The binder covers a strand-rich face of the pyrroloquinoline quinone biosynthesis peptide chaperone PqqD from Alphaproteobacteria, together with an adjoining basic loop and a largely hydrophobic helical patch. It is a 94-residue minibinder that meets this surface with its N-terminal loop, a short strand and two helices.

Target sequence: MRPERRRAFVTPASRPRLRRHVRLQFDPVRNAWALLSPERVFWPDEVSLDILRRCDGQATMGEMVSALAAEYDADEREVAADVTAFLQEWTDNLLVTL

Starting binder sequence: MKLNKAVSYTFDDSDENDDISVLILFLAQLYYLLVNYRDAVEKGDDEEEDEEDAERALKTVEKMVKKIGDEDFKKILKELKEMFKEIQKEKRRR

Computed backbone of the complex, before any changes:
């Protein structure tokens, strides 16, 4: 049995990564990508999928924000707020590690 | 940019077609986790997380199979439970 981890806060220097055994899997029934954990399944929207695909343990949140802001031609501060909130929620649910 | 919350499966609030399609996803996931667990045991790696994840996936699949009641899925579940037990047995021998 592992002790419960303390809450990790997302920062621009964080290098988010999908937790072990959390993975993207194509769902042919729904024609959509699912995110699977050992006991939960989600169907993220296209923007959320773009964020999750970048969670490879190599890119920092800051780099991720810059890339997404450029890709979507969006305000970098707004993207930073959205990505931070998204990653914080998924980290809190033990689907992403920092 | 706009982020929508991901739609998730709610076991209590689902219909039979959703249950079956989700069960298929979880069966594939369970097999993947069992392969990882077996691999960790064979390599002599730390397998605690792999065992815990496989056990949680098994419990989830078991709940879904009980709800659906399908005999074919019950048979598949039995085979996967057997695989899990064999991996645990191999772990004890190391």
């Amino acid at each position: 049995m592992r002790p419960e981890r303390r809450r990790a806060f997302v920062t621009p220097a964080s290098r988010p990564r999908l937790r072990r055994h959390v993975r993207l899997q194509f769902d042919p029934v729904r024609n959509a990508w699912a995110l699977l954990s050992p006991e939960r399944v989600f169907w993220p929207d296209e923007v959320s999928l773009d964020i999750l695909r970048r969670c490879d343990g190599q890119a920092t949140m800051g780099e991720m924000v810059s890339a997404l802001a450029a890709e979507y031609d969006a305000d970098e501060r707004e993207v930073a707020a959205d990505v931070t909130a998204f990653l914080q929620e998924w980290t809190d649910n033990l689907l992403v590690t920092l | 940019m706009k982020l929508n919350k991901a739609v998730s499966y709610t076991f209590d609030d689902s219909d039979e077609n959703d249950d079956i399609s989700v069960l298929i996803l979880f069966l594939a996931q369970l097999y993947y986790l069992l392969v990882n667990y077996r691999d960790a045991v064979e390599k002599g790696d730390d397998e605690e997380e792999d065992e815990e994840d496989a056990e949680r996936a098994l419990k989830t699949v078991e709940k879904m199979v009980k709800k659906i009641g399908d005999e074919d899925f019950k048979k598949i579940l039995k085979e996967l439970k057997e695989m899990f037990k064999e991996i645990q047995k191999e772990k004890r021998r190391r």

All structures and binding outcomes here are computed by a model, not measured. Each round makes several binder replacements in the parent sequence, the best design up to that point.

## Round 1

V7W, Q29S and R56N lower the predicted affinity. Binder Q29, in the first helix, hydrogen-bonds to target R23 and the target H21 backbone, and the shorter serine reaches neither. Binder N56 exchanges a salt bridge with target E39 for a hydrogen bond, while binder W7 keeps the strand pairing. The weakened polar contacts may explain the loss.

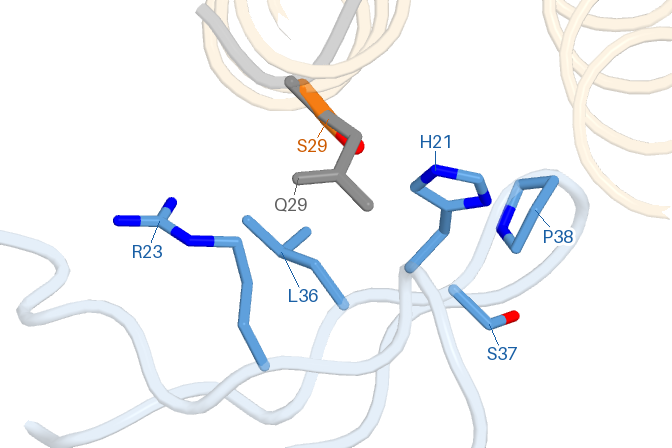
Q29S near target H21, R23 and L36, with the old side chain gray, the new one orange and target residues blue. Throughout, dashed lines are the polar contacts of just the one model drawn; only those that persist from model to model count as bonds in the text.

## Round 2

K5R, V22I and F26P give a large predicted loss. Binder R5 gains a salt bridge to target E89, but the first helix gives up contacts with target W43, E39 and R40, along with its polar bonds to target R30. Proline lacks a backbone amide hydrogen and may distort this helix.

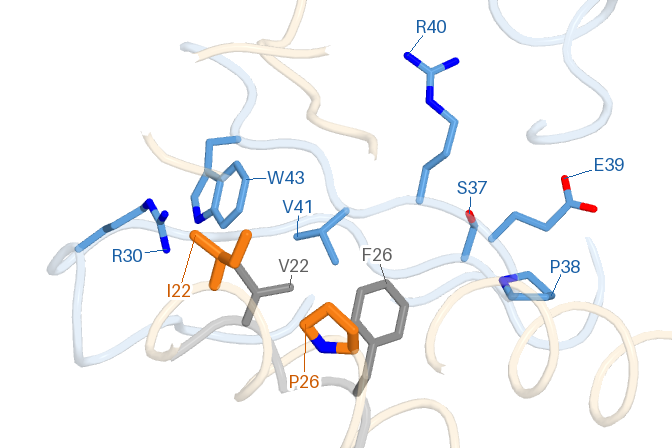
F26P and V22I with target R30, E39, R40, V41 and W43.

## Round 3

With L3V, F26T and Q29H, computed binding is essentially unchanged, and the parent sequence is retained. Binder position 3 shifts from target V47, I51 and D82 to F86, while binder T26 only grazes target V41. Binder H29 preserves the hydrogen bond to the target H21 backbone. Either the smaller side chains are tolerated or opposing effects cancel.

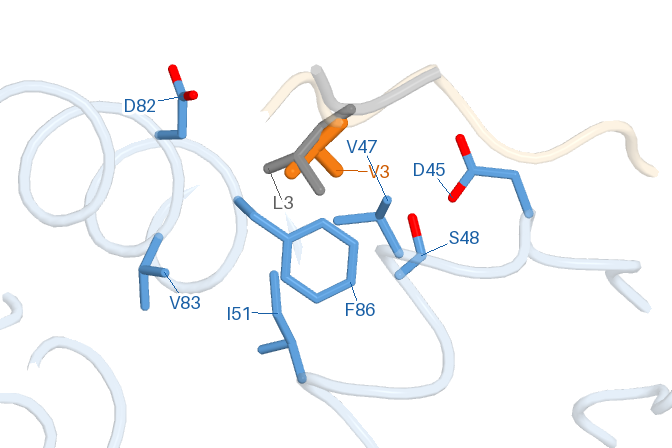
L3V among target V47, I51, D82 and F86.

## Round 4

N4Y, L25E, Q29M and T60S are strongly disfavored by the calculation. The binder cannot be placed reliably, so only the old contacts offer clues. Glutamate would bring a like charge to where binder L25 rests against target D27, and methionine cannot reproduce the hydrogen bonds of binder Q29.

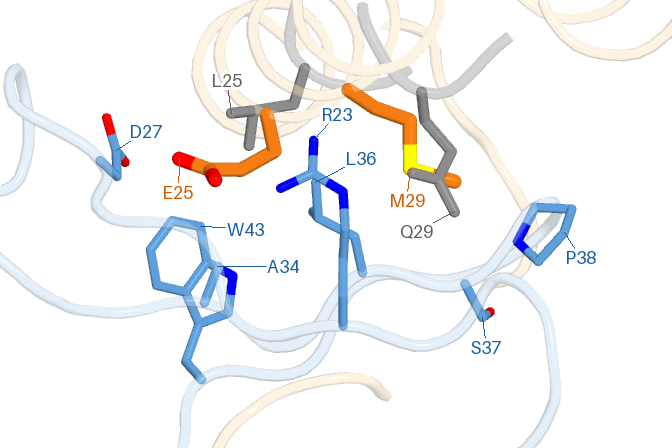
Q29M and L25E with target R23, D27 and L36.

## Round 5

K2R, L25A, Q29L and E52F make the design much less likely to bind, by the model, and no dependable complex emerges. Binder positions 2 and 52 have little or no target contact in the parent sequence. Suspicion therefore falls on reduced packing against target D27 and the removal of polar groups at binder position 29.

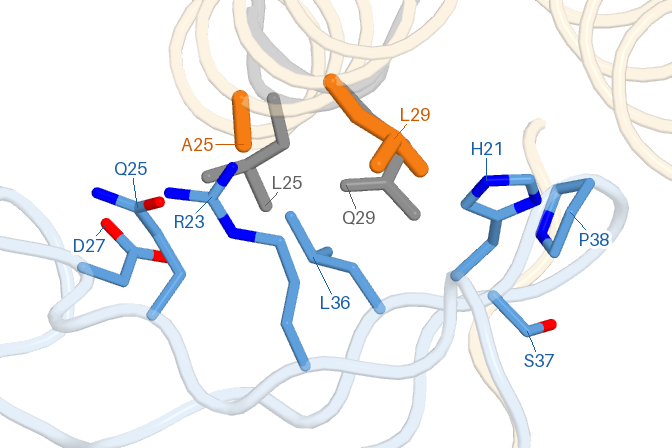
Q29L and L25A with target H21, R23, D27 and L36.

## Round 6

After L3E, N4T, A6H and A57V, computed binding goes down sharply. Binder L3 nestles against target V47, I51 and D82, whereas glutamate finds no stable partner, plausibly because this greasy, acid-edged patch suits a negative charge poorly. Binder positions 4 and 29 also lose their hydrogen bonds to the target.

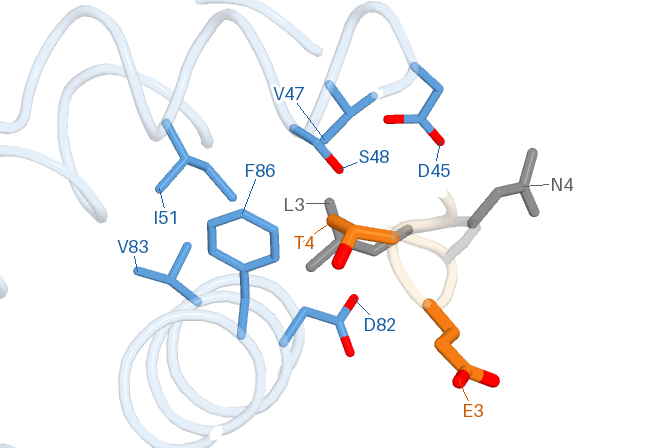
L3E and N4T with target D45, V47, I51 and F86.

## Round 7

S8E, Q29H and N36L give a predicted gain, and all three enter the parent sequence. On the binder strand, E8 adds a salt bridge to target R40 while still lying against target F42. Binder H29 keeps the bond to the target H21 backbone, and binder L36 gives up the asparagine's hydrogen bond to that histidine. The new charge pair is a plausible contributor, although it is not tested alone.

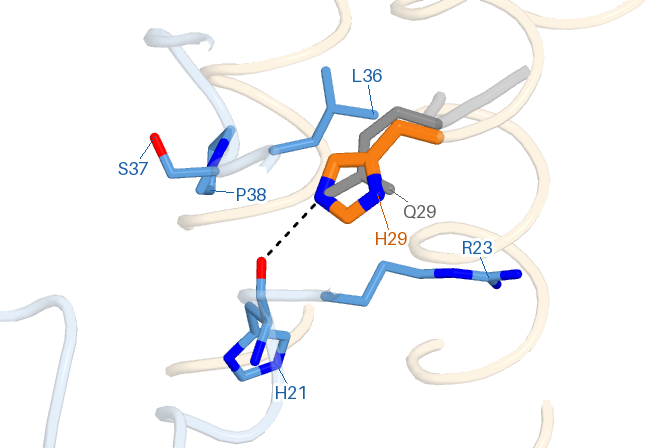
Q29H beside target H21, L36 and S37.

## Round 8

A6M, D19F, Y32E and E42K leave predicted affinity about level and are not kept. Binder M6 extends to target E89, N93 and L95, and binder E32 forms a salt bridge with target R23; the other two replacements make no lasting contact. Loss of the backbone hydrogen bond between binder V7 and target W43 may offset the additions.

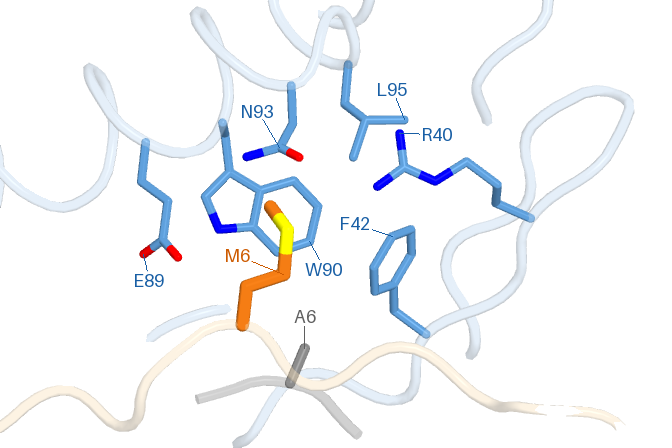
A6M with target F42, E89, W90 and L95, the old binder overlaid on the new pose.

## Round 9

Predicted affinity is far lower with M1H, N4K and A57E. Binder M1 lies against target V47, L68, Y72 and V79, a hydrophobic cluster that the more polar histidine leaves. Binder K4 retains its backbone hydrogen bonds but loses the side-chain bond to target D45. Binder E57 puts a charge against nonpolar target P38, which may add to the cost.

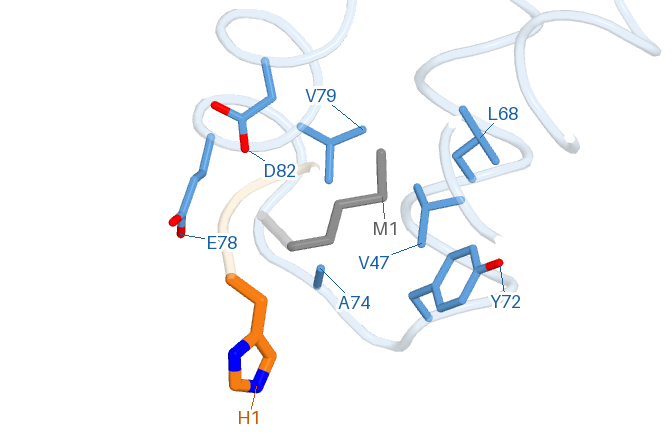
M1H with target V47, L68, Y72 and V79.

## Round 10

The calculation disfavors L25Y, E49S and D53A. Binder Y25 adds a hydrogen bond to target D27, but the second helix loses its salt bridge to target R19 and a hydrogen bond to target H21. Removing two acidic side chains opposite this basic loop may outweigh the new bond.

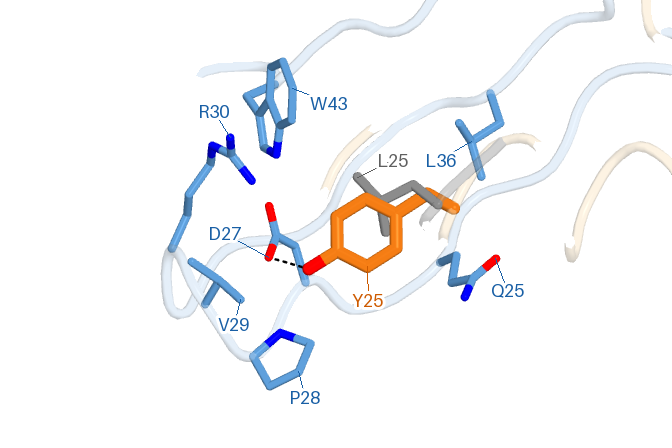
L25Y near target Q25, D27 and L36.

## Round 11

K2D, E8Q, Y9L and D18E send computed binding steeply down. The binder shifts, its strand positions 8 and 9 disengage from target R40 through W43, and its N-terminus leaves target V47. Binder E18 keeps the aspartate's charge but not its salt bridge to target R30. So broad a rearrangement cannot be assigned to one replacement.

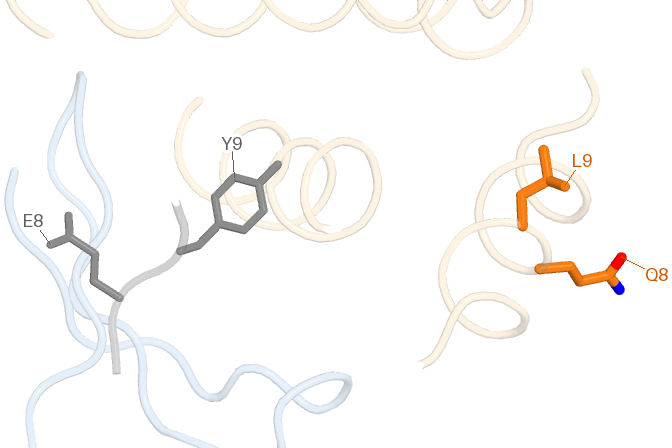
Y9L and E8Q, with the old binder overlaid on the new pose.

## Round 12

L25I, L36Y and A57P bring a large predicted loss. The placement is too uncertain for new contacts to be read. Binder A57 sits within the second helix against target P38, where proline could disrupt the backbone, and β-branched isoleucine may fit less well than leucine against target D27 and L36.

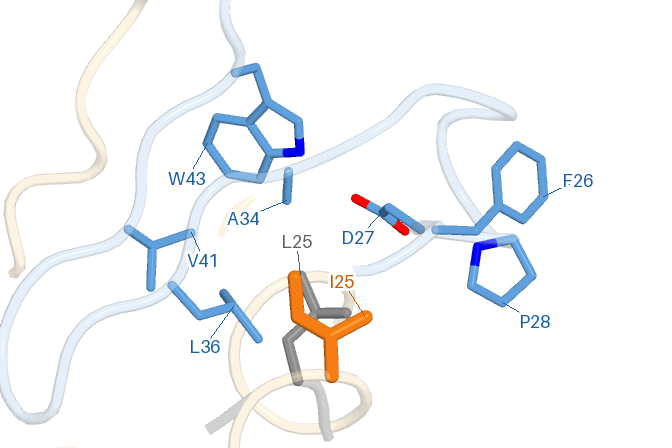
L25I with target D27, L36 and W43.

## Round 13

With K5S, E8D, Y9E and L25Y, the model finds binding much less likely and settles on no trustworthy arrangement. In the parent sequence, binder Y9 covers target V41 and W43, a nonpolar surface that probably suits glutamate poorly. The shorter binder D8 may also struggle to reach target R40.

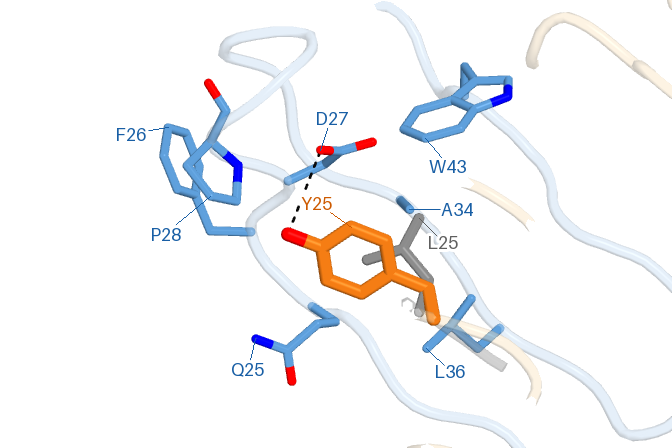
L25Y with target Q25, D27, L36 and W43.

## Round 14

Computed binding goes down with M1Y, N4R and L33N. Binder Y1 spreads over the helical patch and hydrogen-bonds to target D82. However, binder R4 loses the side-chain bond to target D45, and binder N33 only skims target H21 and P38, where leucine fits closely. These losses may exceed any benefit from tyrosine.

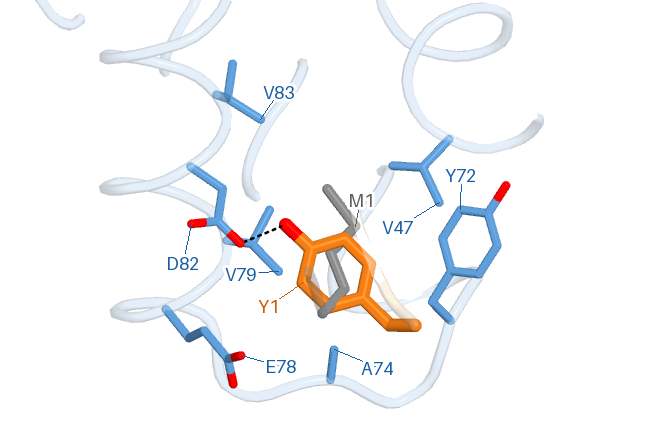
M1Y among target V47, Y72, V79 and D82.

## Round 15

A6N, Y9V, A40T and D53Y raise the predicted affinity, and all four join the parent sequence. Binder T40 gains a hydrogen bond to target R20, while binder Y53 bonds to target R19 and rests against target H21. Binder N6 makes only glancing contacts, and binder V9 stays on target W43 but loses the backbone pairing with target V41. Better engagement of the basic loop may compensate for the looser strand.

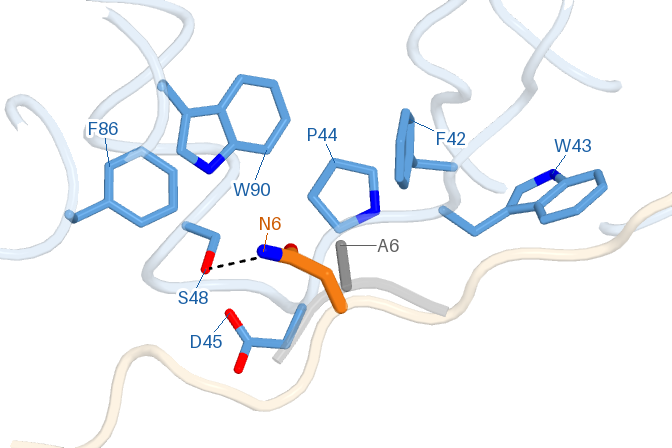
A6N near target F42, P44, D45 and W90.

## Round 16

S21I, V61A and K78E leave predicted affinity much lower. Binder I21 still touches target V29 but cannot make the serine's hydrogen bond to target R30, and packing against target R40 is lost elsewhere. Binder positions 61 and 78 have no persistent target contact, although they could act through the binder's fold.

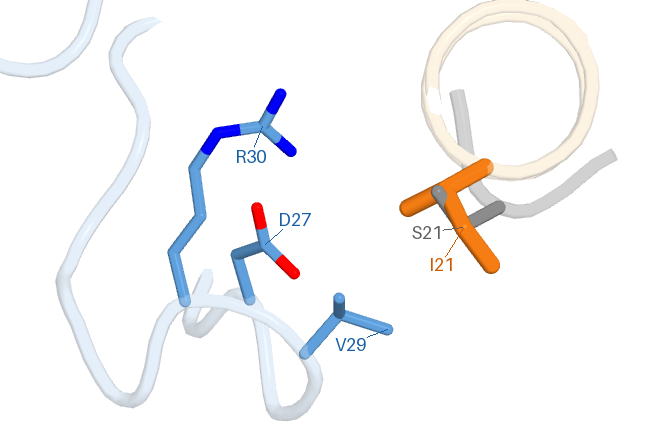
S21I beside target D27, V29 and R30.

## Round 17

M1S, V7G, F26S and E90L result in a predicted loss. The serines give up binder M1's contact with target V47 and most of binder F26's coverage of target L36, E39, R40 and V41. Binder G7 regains a backbone bond to target W43, apparently too little to make up for the missing packing.

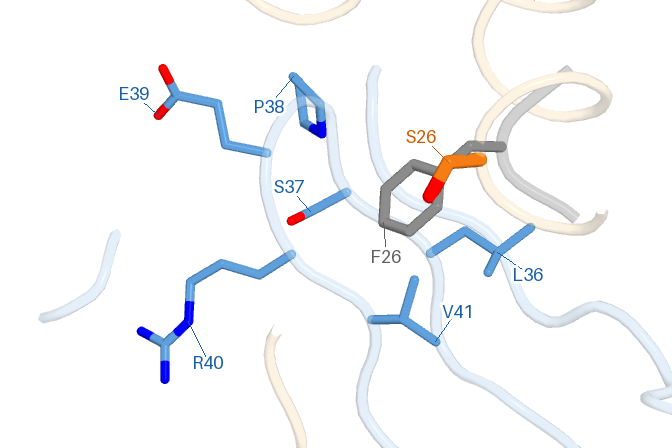
F26S with target L36, E39, R40 and V41.

## Round 18

N6Q, L25I and A28L are heavily disfavored by the calculation. Binder I25 loses the leucine's packing and backbone hydrogen bond with target Q25, and binder L28 finds no stable partner. Yet binder Q6 gains hydrogen bonds to target D45 and S48, and pairing with target V41 returns, so the contacts do not readily explain a loss this large.

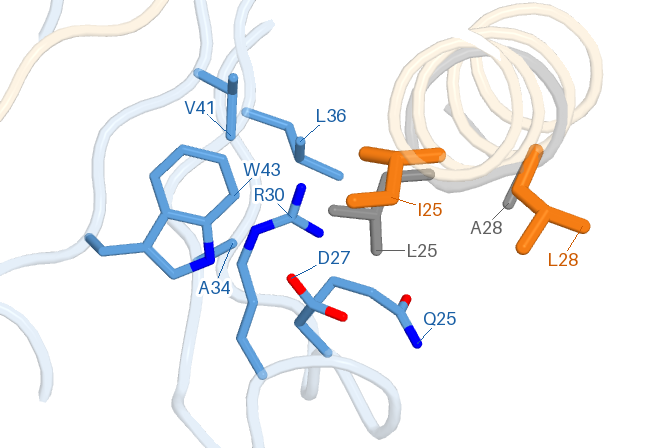
L25I and A28L with target Q25, D27 and L36.

## The resulting design

The best design is that of round 15, which carries A6N, S8E, Y9V, Q29H, N36L, A40T and D53Y. Its interface is confidently modelled, and its predicted affinity is far higher than that of the starting binder.

Final binder sequence: MKLNKNVEVTFDDSDENDDISVLILFLAHLYYLLVLYRDTVEKGDDEEEDEEYAERALKTVEKMVKKIGDEDFKKILKELKEMFKEIQKEKRRR

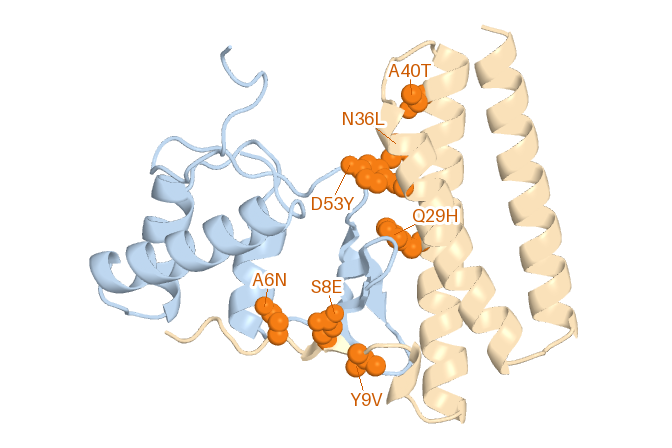
The final complex, with the target pale blue, the binder pale orange and side chains that differ from the start as orange spheres.

## What the predictions favor

Because replacements always come in groups, preferences at single positions are inferences. On the target's helical patch around V47, the predictions favor hydrophobic binder residues, M1 and L3, with valine apparently tolerated at position 3. Along the strand, they favor binder E8 opposite target R40 and a side chain at binder position 9 that stays on target W43, as tyrosine and valine do but leucine, in the set tried, does not.

In the first helix, the favored pattern has binder D18 and S21 bonding to target R30, binder L25 and F26 covering target L36 and its neighbors, and a hydrogen-bond donor, histidine or glutamine, at binder position 29. The target's basic R19–H21 loop is met by acidic or hydroxyl-bearing binder residues, T40, D50 and Y53, with binder L33 alongside. Binder R56 pairs with target E39, and the small binder A57 fits against target P38.

The predictions argue against helical prolines, acidic residues at binder positions 3 and 9, and loss of the polar bonds to target R30. Every set that replaces binder N4, L25 or A57 lowers computed binding, so the calculation favors leaving these three in place.